# Mutating a minibinder against a STAS/SEC14 domain-containing protein

The target is a STAS/SEC14 domain-containing protein from Sphingomonadaceae.

Target sequence: MPDCHYALTFRPDLRLMDVAWHRHFTVNDVAAYARACWTEFDRHGFYPGYLLRMDMSRSAIQPQNALAMFRTHFAGFPQARRIAIVTASALARLQVQREMTQSYLQIFDRADTAFAWLTQDVAAVA

Starting binder, 68 residues: PSEHQRKYNRLNEVAEVLAKSPSKDARAAAAEWYEIQARFKRAIEEHPTDETLLSLLERILIIMESLL

Modelled complex:
């Protein structure tokens, strides 16, 4: 049974793309992951302005060559309205802060606080 | 020494500096390196030419050197 490097779930009721990374990616892993993200994003009818939770709590820091592949394969991917990163790792937090400076991105050490932050605007709109 | 060993050695040098830094981020990065250091040492011994391992070392070094 193949080990999956990630879990990918779409919650259309919340407009939430919910991602977990279970370990570091190799270059080939990134290509397969990106293909799944692009395909499933379209299949679930998502469009720009969605919510993204990215749980990195179980993954190590990503290798330098995988980061280049992420940039390449996700070029043009529809932009989220909010991004919550989940990690307790100082190195992962610093990596995210160095690479992503958007005001709509926040880093949390727990998945439940990230979810609450992402979804509070959904309740307010209703 | 291999590229892997050189980056590992440099990480140890940088961590020593960061551990004494007034920056909380720098001290936290050093502390995390010390927690994972033995695993990387063992990984280098077991896989001395692994390109993914070298890329991981490079990524960590880039982050930690940025805090000097």
């Amino acid at each position: 049974m193949p080990d999956c490097h990630y879990a990918l779930t779409f919650r259309p009721d919340l407009r939430l793309m919910d991602v977990a990374w279970h370990r570091h990616f190799t270059v080939n892993d990134v290509a397969a992951y990106a293909r799944a993200c692009w395909t499933e994003f379209d299949r679930h009818g998502f469009y720009p302005g969605y919510l993204l939770r990215m749980d990195m709590s179980r993954s190590a820091i990503q290798p330098q060559n995988a980061l280049a592949m992420f940039r390449t394969h996700f070029a043009g991917f529809p932009q989220a309205r909010r991004i919550a990163i989940v990690t307790a790792s100082a190195l992962a937090r610093l990596q995210v802060q160095r690479e992503m400076t958007q005001s709509y991105l926040q880093i949390f050490d727990r998945a439940d606080t990230a979810f609450a932050w992402l979804t509070q605007d959904v309740a307010a709109v209703a | 020494p291999s590229e892997h060993q050189r980056k590992y050695n440099r990480l140890n040098e940088v961590a020593e500096v960061l551990a004494k830094s007034p920056s909380k981020d720098a001290r936290a990065a050093a502390a995390e390196w010390y927690e994972i250091q033995a695993r990387f040492k063992r990984a280098i011994e077991e896989h001395p030419t692994d390109e993914t391992l070298l890329s991981l070392l490079e990524r960590i070094l880039i982050i930690m050197e940025s805090l000097l």

All structures and binding effects here are model predictions, not experimental measurements.

## P22->R

What does arginine do in place of binder P22, a loop residue with no lasting target contact? Predicted affinity is about the same. R22 finds no steady partner either, probably because it lies away from the interface, so the starting design remains the running best.

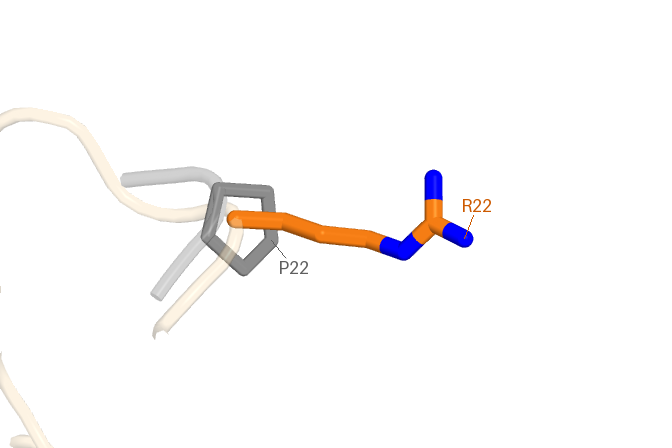
P22->R, with no target residue near enough to draw; close-ups show old side chains in gray, new ones in orange and target residues in blue. Only one of the repeated predictions is pictured each time, with dashes for its possible hydrogen bonds; a bond that most other predictions lack is treated as absent in the text.

## L56->Q

Binder L56, in helix 3, rests against target H24, I61, Q62 and P63. How does polar glutamine compare? Predicted affinity hardly moves, and the mutation is not kept. Q56 still meets H24 and P63 and hydrogen-bonds to the backbone of I61, which may offset the lost hydrophobic contact.

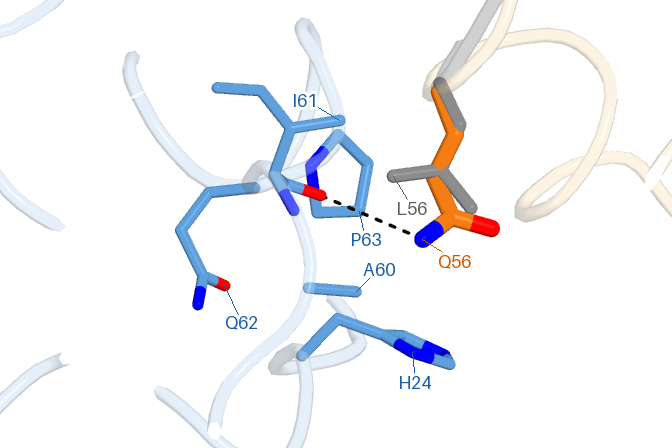
L56->Q beside target H24, I61, Q62 and P63.

## T52->S

Binder T52, also in helix 3, leans on target P63. What happens with serine, which lacks threonine's methyl group? Predicted affinity falls sharply. S52 only grazes target H24 and P63, suggesting that the methyl supplies useful nonpolar contact with the proline ring.

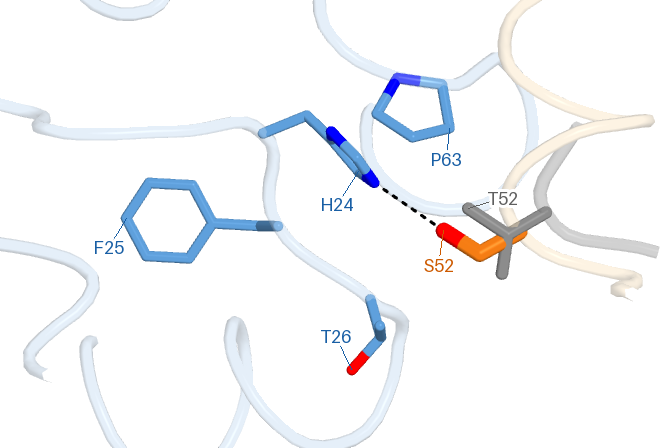
T52->S near target H24, F25, T26 and P63.

## A29->V and L67->Y

Binder A29, in helix 2, brushes target A90, L91 and L94, while binder L67, in helix 3, brushes L94. What comes of enlarging both? The mutant comes out far behind in the prediction. V29 settles against A90 and L91, and Y67 against L94, while binder I63 replaces M64 as a partner of L91. Crowding is possible, but these contacts do not explain the drop or single out either mutation.

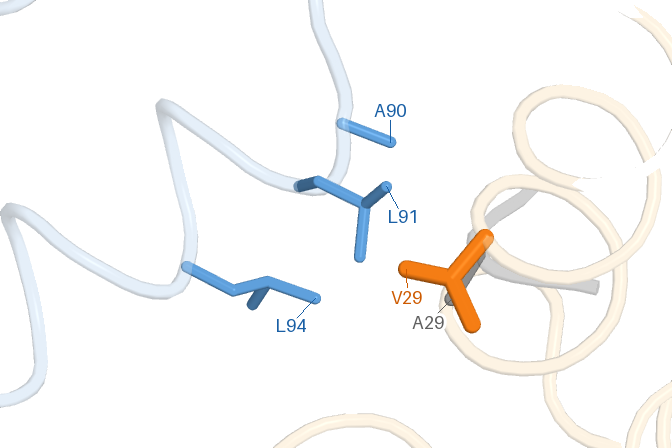
A29->V facing target A90, L91 and L94.

## E32->D

Binder E32, in helix 2, lies against target S89 and L91, hydrogen-bonding to S89 and to the backbone of A90 and L91. How does a shorter acid fare? Predicted affinity is much lower. D32 keeps those hydrogen bonds, but binder D25 loses its salt bridge to target R93. Reaching the same partners with a shorter side chain may pull helix 2 into a less favorable position.

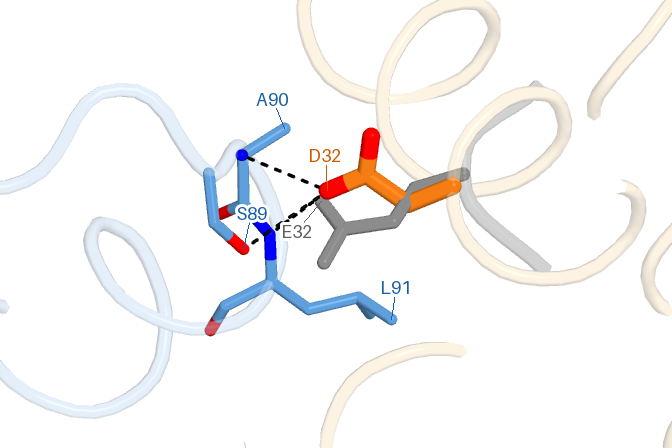
E32->D at target S89, A90 and L91.

## D25->E and I60->Y

Binder D25, in helix 2, pairs with target R93 and touches L94; binder I60, in helix 3, sits against target I61 and L91. What if they become glutamate and tyrosine? Predicted affinity decreases steeply, and the binder can no longer be placed reliably. Tyrosine may be too bulky between those hydrophobic residues, or the longer acid may suit R93 poorly; the two effects cannot be separated.

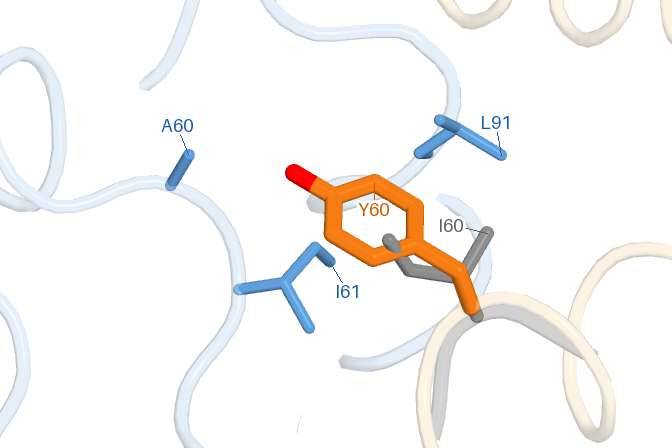
I60->Y with target A60, I61 and L91.

## E32->K

What if binder E32, the hydrogen-bond partner of target S89, A90 and L91, has its charge reversed? This mutant lands far behind in the prediction, with no trustworthy binding pose. Backbone NH groups at the start of a helix, as at A90 and L91, favor a negatively charged acceptor. Lysine is a positively charged donor, which is the likely problem.

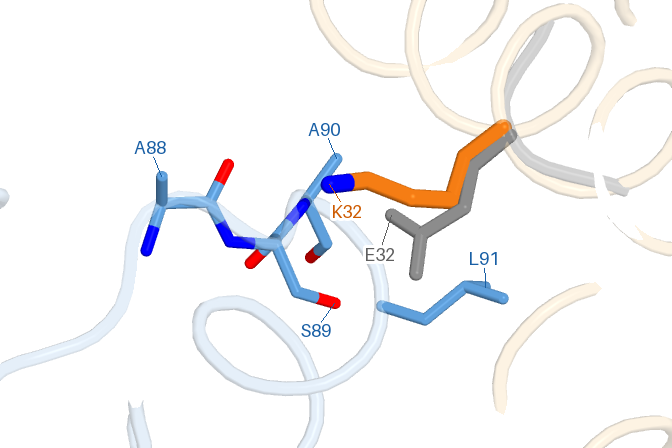
E32->K, laid onto the earlier design's pose, near target A88, S89, A90 and L91.

## A28->Q and S55->N

Binder A28, in helix 2, skims target A90. Binder S55, in helix 3, touches target P63 and Q64, with a backbone-to-backbone hydrogen bond to Q64 and another bond to N65. What do amide side chains do here? Predicted affinity is essentially level, so neither is carried forward.

Q28 hydrogen-bonds to target R93, and N55 keeps the Q64 bond while bonding to the backbone of N65. Binder I60, however, loses touch with target I61. Gains and losses may cancel, and exposed hydrogen bonds often add little because they replace bonds to water.

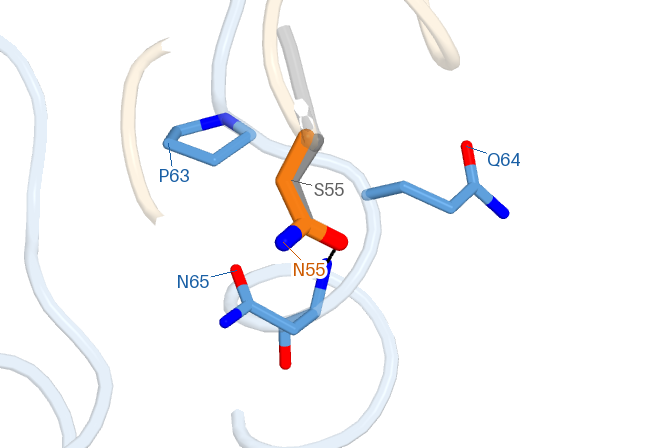
S55->N alongside target P63, Q64 and N65.

## Q5->E and F40->Y

Neither binder Q5, in helix 1, nor F40, in helix 2, holds a steady target contact. What follows from making them glutamate and tyrosine? Predicted affinity rises, and this mutant becomes the running best, carrying both mutations forward. E5 stays clear of the target, Y40 just reaches target I61, and binder I62 now meets target Q64. These small changes do not clearly explain the gain, and neither mutation can be credited alone.

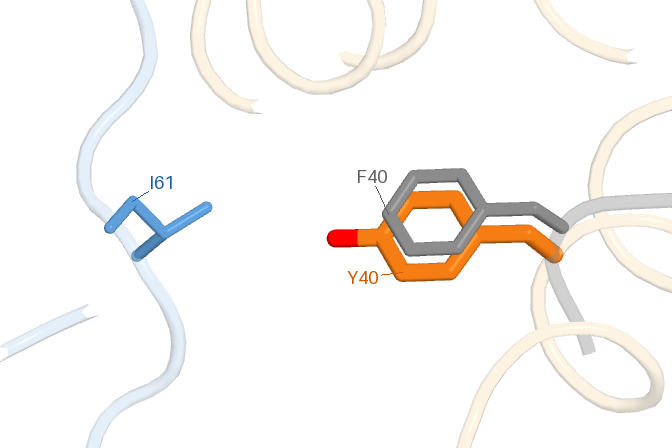
F40->Y near target I61.

## R59->Y

Binder R59, in helix 3, lies against target I61, Q64, L67 and Q95. It hydrogen-bonds to Q64 and forms a salt bridge with E99, but also sits near the positive R98. How does tyrosine compare? Predicted affinity increases greatly, and Y59 joins E5 and Y40 in the new running best.

The ring fits against target Q64, L67, Q95 and E99, with a hydrogen bond to E99. Nearby, binder I63 gains contact with target L91 as M64 loses it. Tyrosine probably suits this partly nonpolar site because it offers a broad surface and still engages E99 without repelling R98.

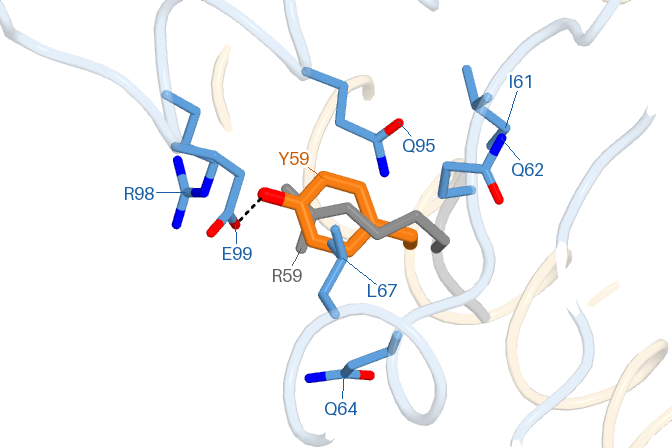
R59->Y among target I61, Q64, L67, Q95, R98 and E99.

## L56->Y

What does tyrosine do at binder L56, which nestles against target H24, I61, Q62 and P63? Against the running best, predicted affinity is far lower. Y56 touches the same residues, but neighboring binder S55 loses its hydrogen bonds and other contact with target N65. Since glutamine was tolerated here, bulk seems the likelier trouble than polarity: the ring may push this part of helix 3 away.

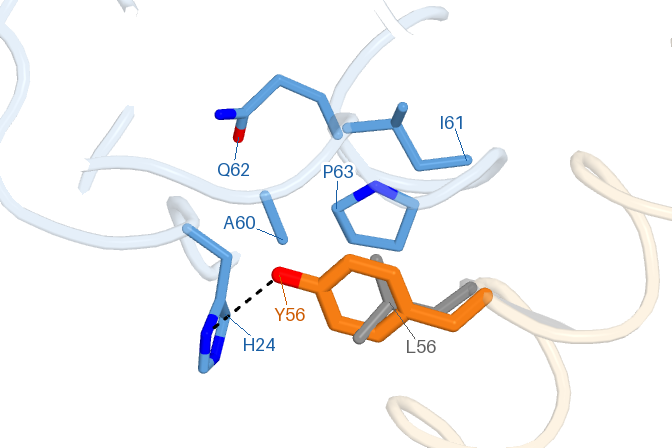
L56->Y against target H24, I61, Q62 and P63.

## Y59->K

Binder Y59 contacts target Q64, L67 and Q95 and hydrogen-bonds to E99. What happens with lysine? The mutant comes out well behind in the prediction, and its position on the target becomes uncertain. Lysine could in principle pair with E99, but it returns a positive charge to the vicinity of R98 while offering neither tyrosine's ring nor arginine's flat, hydrogen-bonding head, which may explain the loss.

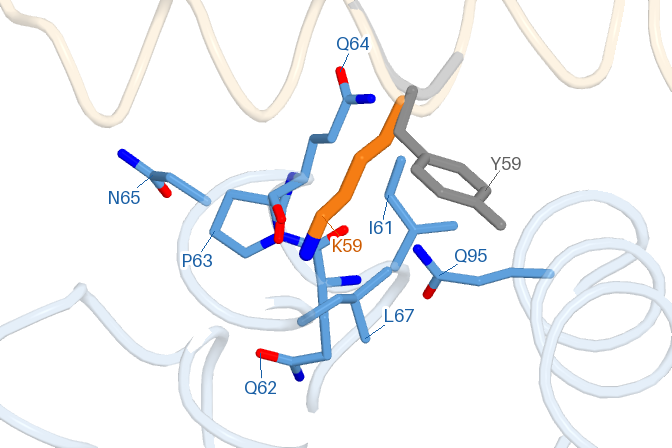
Y59->K, laid onto the earlier design's pose, near target I61, Q64, L67 and Q95.

## E51->K and L56->I

In helix 3, binder E51 makes glancing contact with target N65, and L56 touches target H24, I61, Q62 and P63. How do lysine and isoleucine fare? Predicted affinity falls. K51 still only grazes N65, I56 misses Q62, and binder S55 sits less snugly against N65. Isoleucine branches closer to the backbone and may fit less well than leucine, though the charge reversal could also contribute.

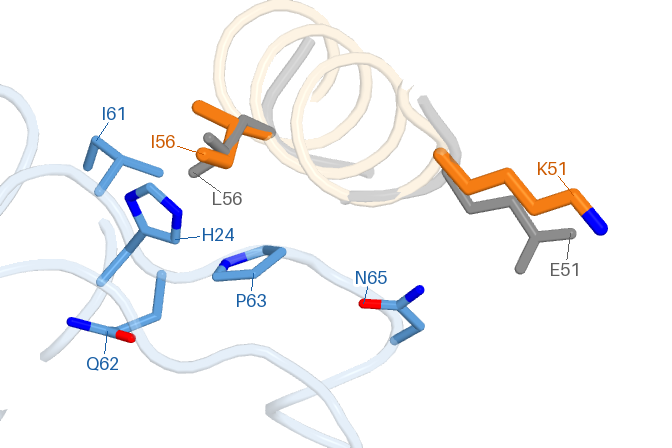
L56->I and E51->K near target H24, I61, Q62, P63 and N65.

## T52->Q

In the running best, binder T52 touches target T26 and P63. What does the longer glutamine do? There is a large decrease in predicted affinity. Q52 keeps both contacts, reaches target H24 and hydrogen-bonds to the backbone of F25, while binder S55 loses some contact with target N65. With serine also scoring poorly, the site seems to prefer threonine's compact, branched shape over extra reach.

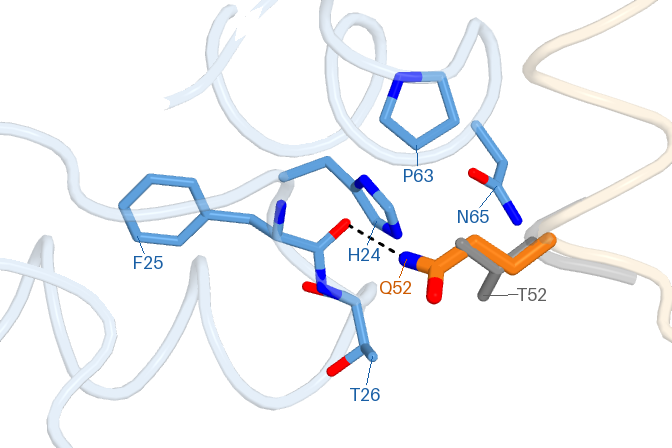
T52->Q with target H24, F25, T26, P63 and N65.

## E32->D and L67->K

Binder E32 hydrogen-bonds to target S89, A90 and L91, and binder L67 lightly touches target L94. What happens with aspartate and lysine together? Predicted affinity is much lower. D32 retains the hydrogen bonds, K67 lies against L94, and binder M64 regains contact with target L91. The contacts do not explain the fall, and this time the D25 salt bridge survives. Aspartate was costly on its own, so it is the likelier cause, and lysine's effect is unknown.

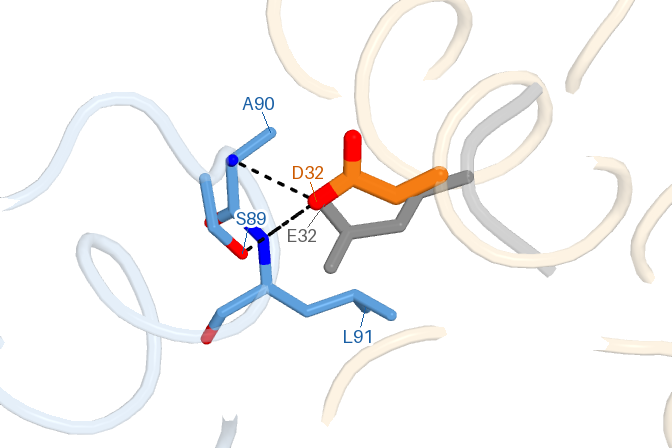
E32->D beside target S89, A90 and L91.

## A29->W and M64->F

Binder A29 skims target A90, L91 and L94, and binder M64, in helix 3, skims L91. What do aromatic rings do in their place? Predicted affinity falls a long way, and no dependable pose emerges. Both rings would sit by the same target helix and may simply lack room. That would fit the earlier result with V29, though position 29 is never changed alone.

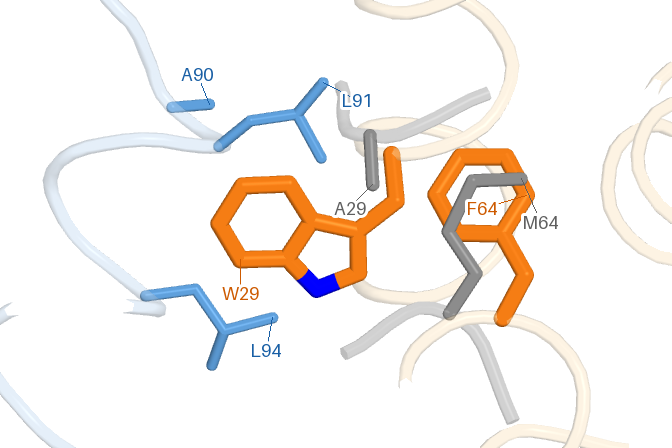
A29->W and M64->F next to target A90, L91 and L94.

## The overall best and what the target favors

The best design carries Q5->E, F40->Y and R59->Y. Its predicted affinity is far higher than the starting binder's, and its interface is modelled with confidence.

Final sequence: PSEHERKYNRLNEVAEVLAKSPSKDARAAAAEWYEIQARYKRAIEEHPTDETLLSLLEYILIIMESLL

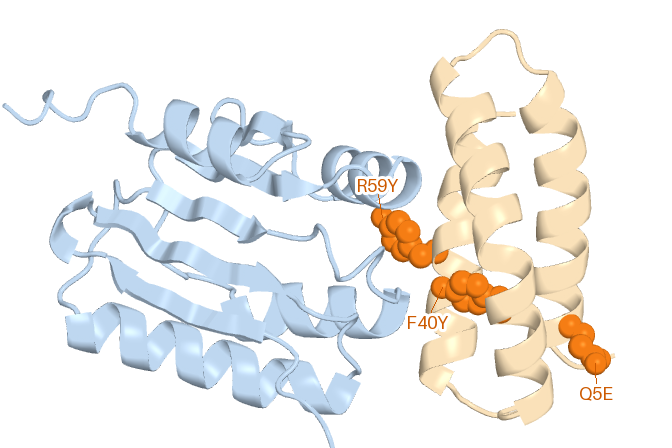
The final complex, with the target pale blue, the binder pale orange and side chains that differ from the start as orange spheres.

On binder helix 3, the predictions favor tyrosine at 59, lying against target Q64, L67 and Q95 and bonding to E99 without placing a positive charge near R98. They favor threonine at 52 against target T26 and P63, and a medium-sized side chain at 56, where leucine and glutamine perform similarly. Binder S55 hydrogen-bonds to target Q64 and N65, while I60 and I63 provide hydrophobic contact around target I61, L91 and L94.

On helix 2, the predictions favor glutamate at 32 for target S89 and the backbone of A90 and L91, with D25 positioned to pair with target R93. Binder E5 and Y40 are favored as a pair, for unclear reasons.

The predictions argue against lysine at 32 or 59, aspartate at 32, serine or glutamine at 52, and tyrosine at 56. Larger side chains at binder 29, 60, 64 and 67 also warrant caution, although that evidence comes only from paired mutations.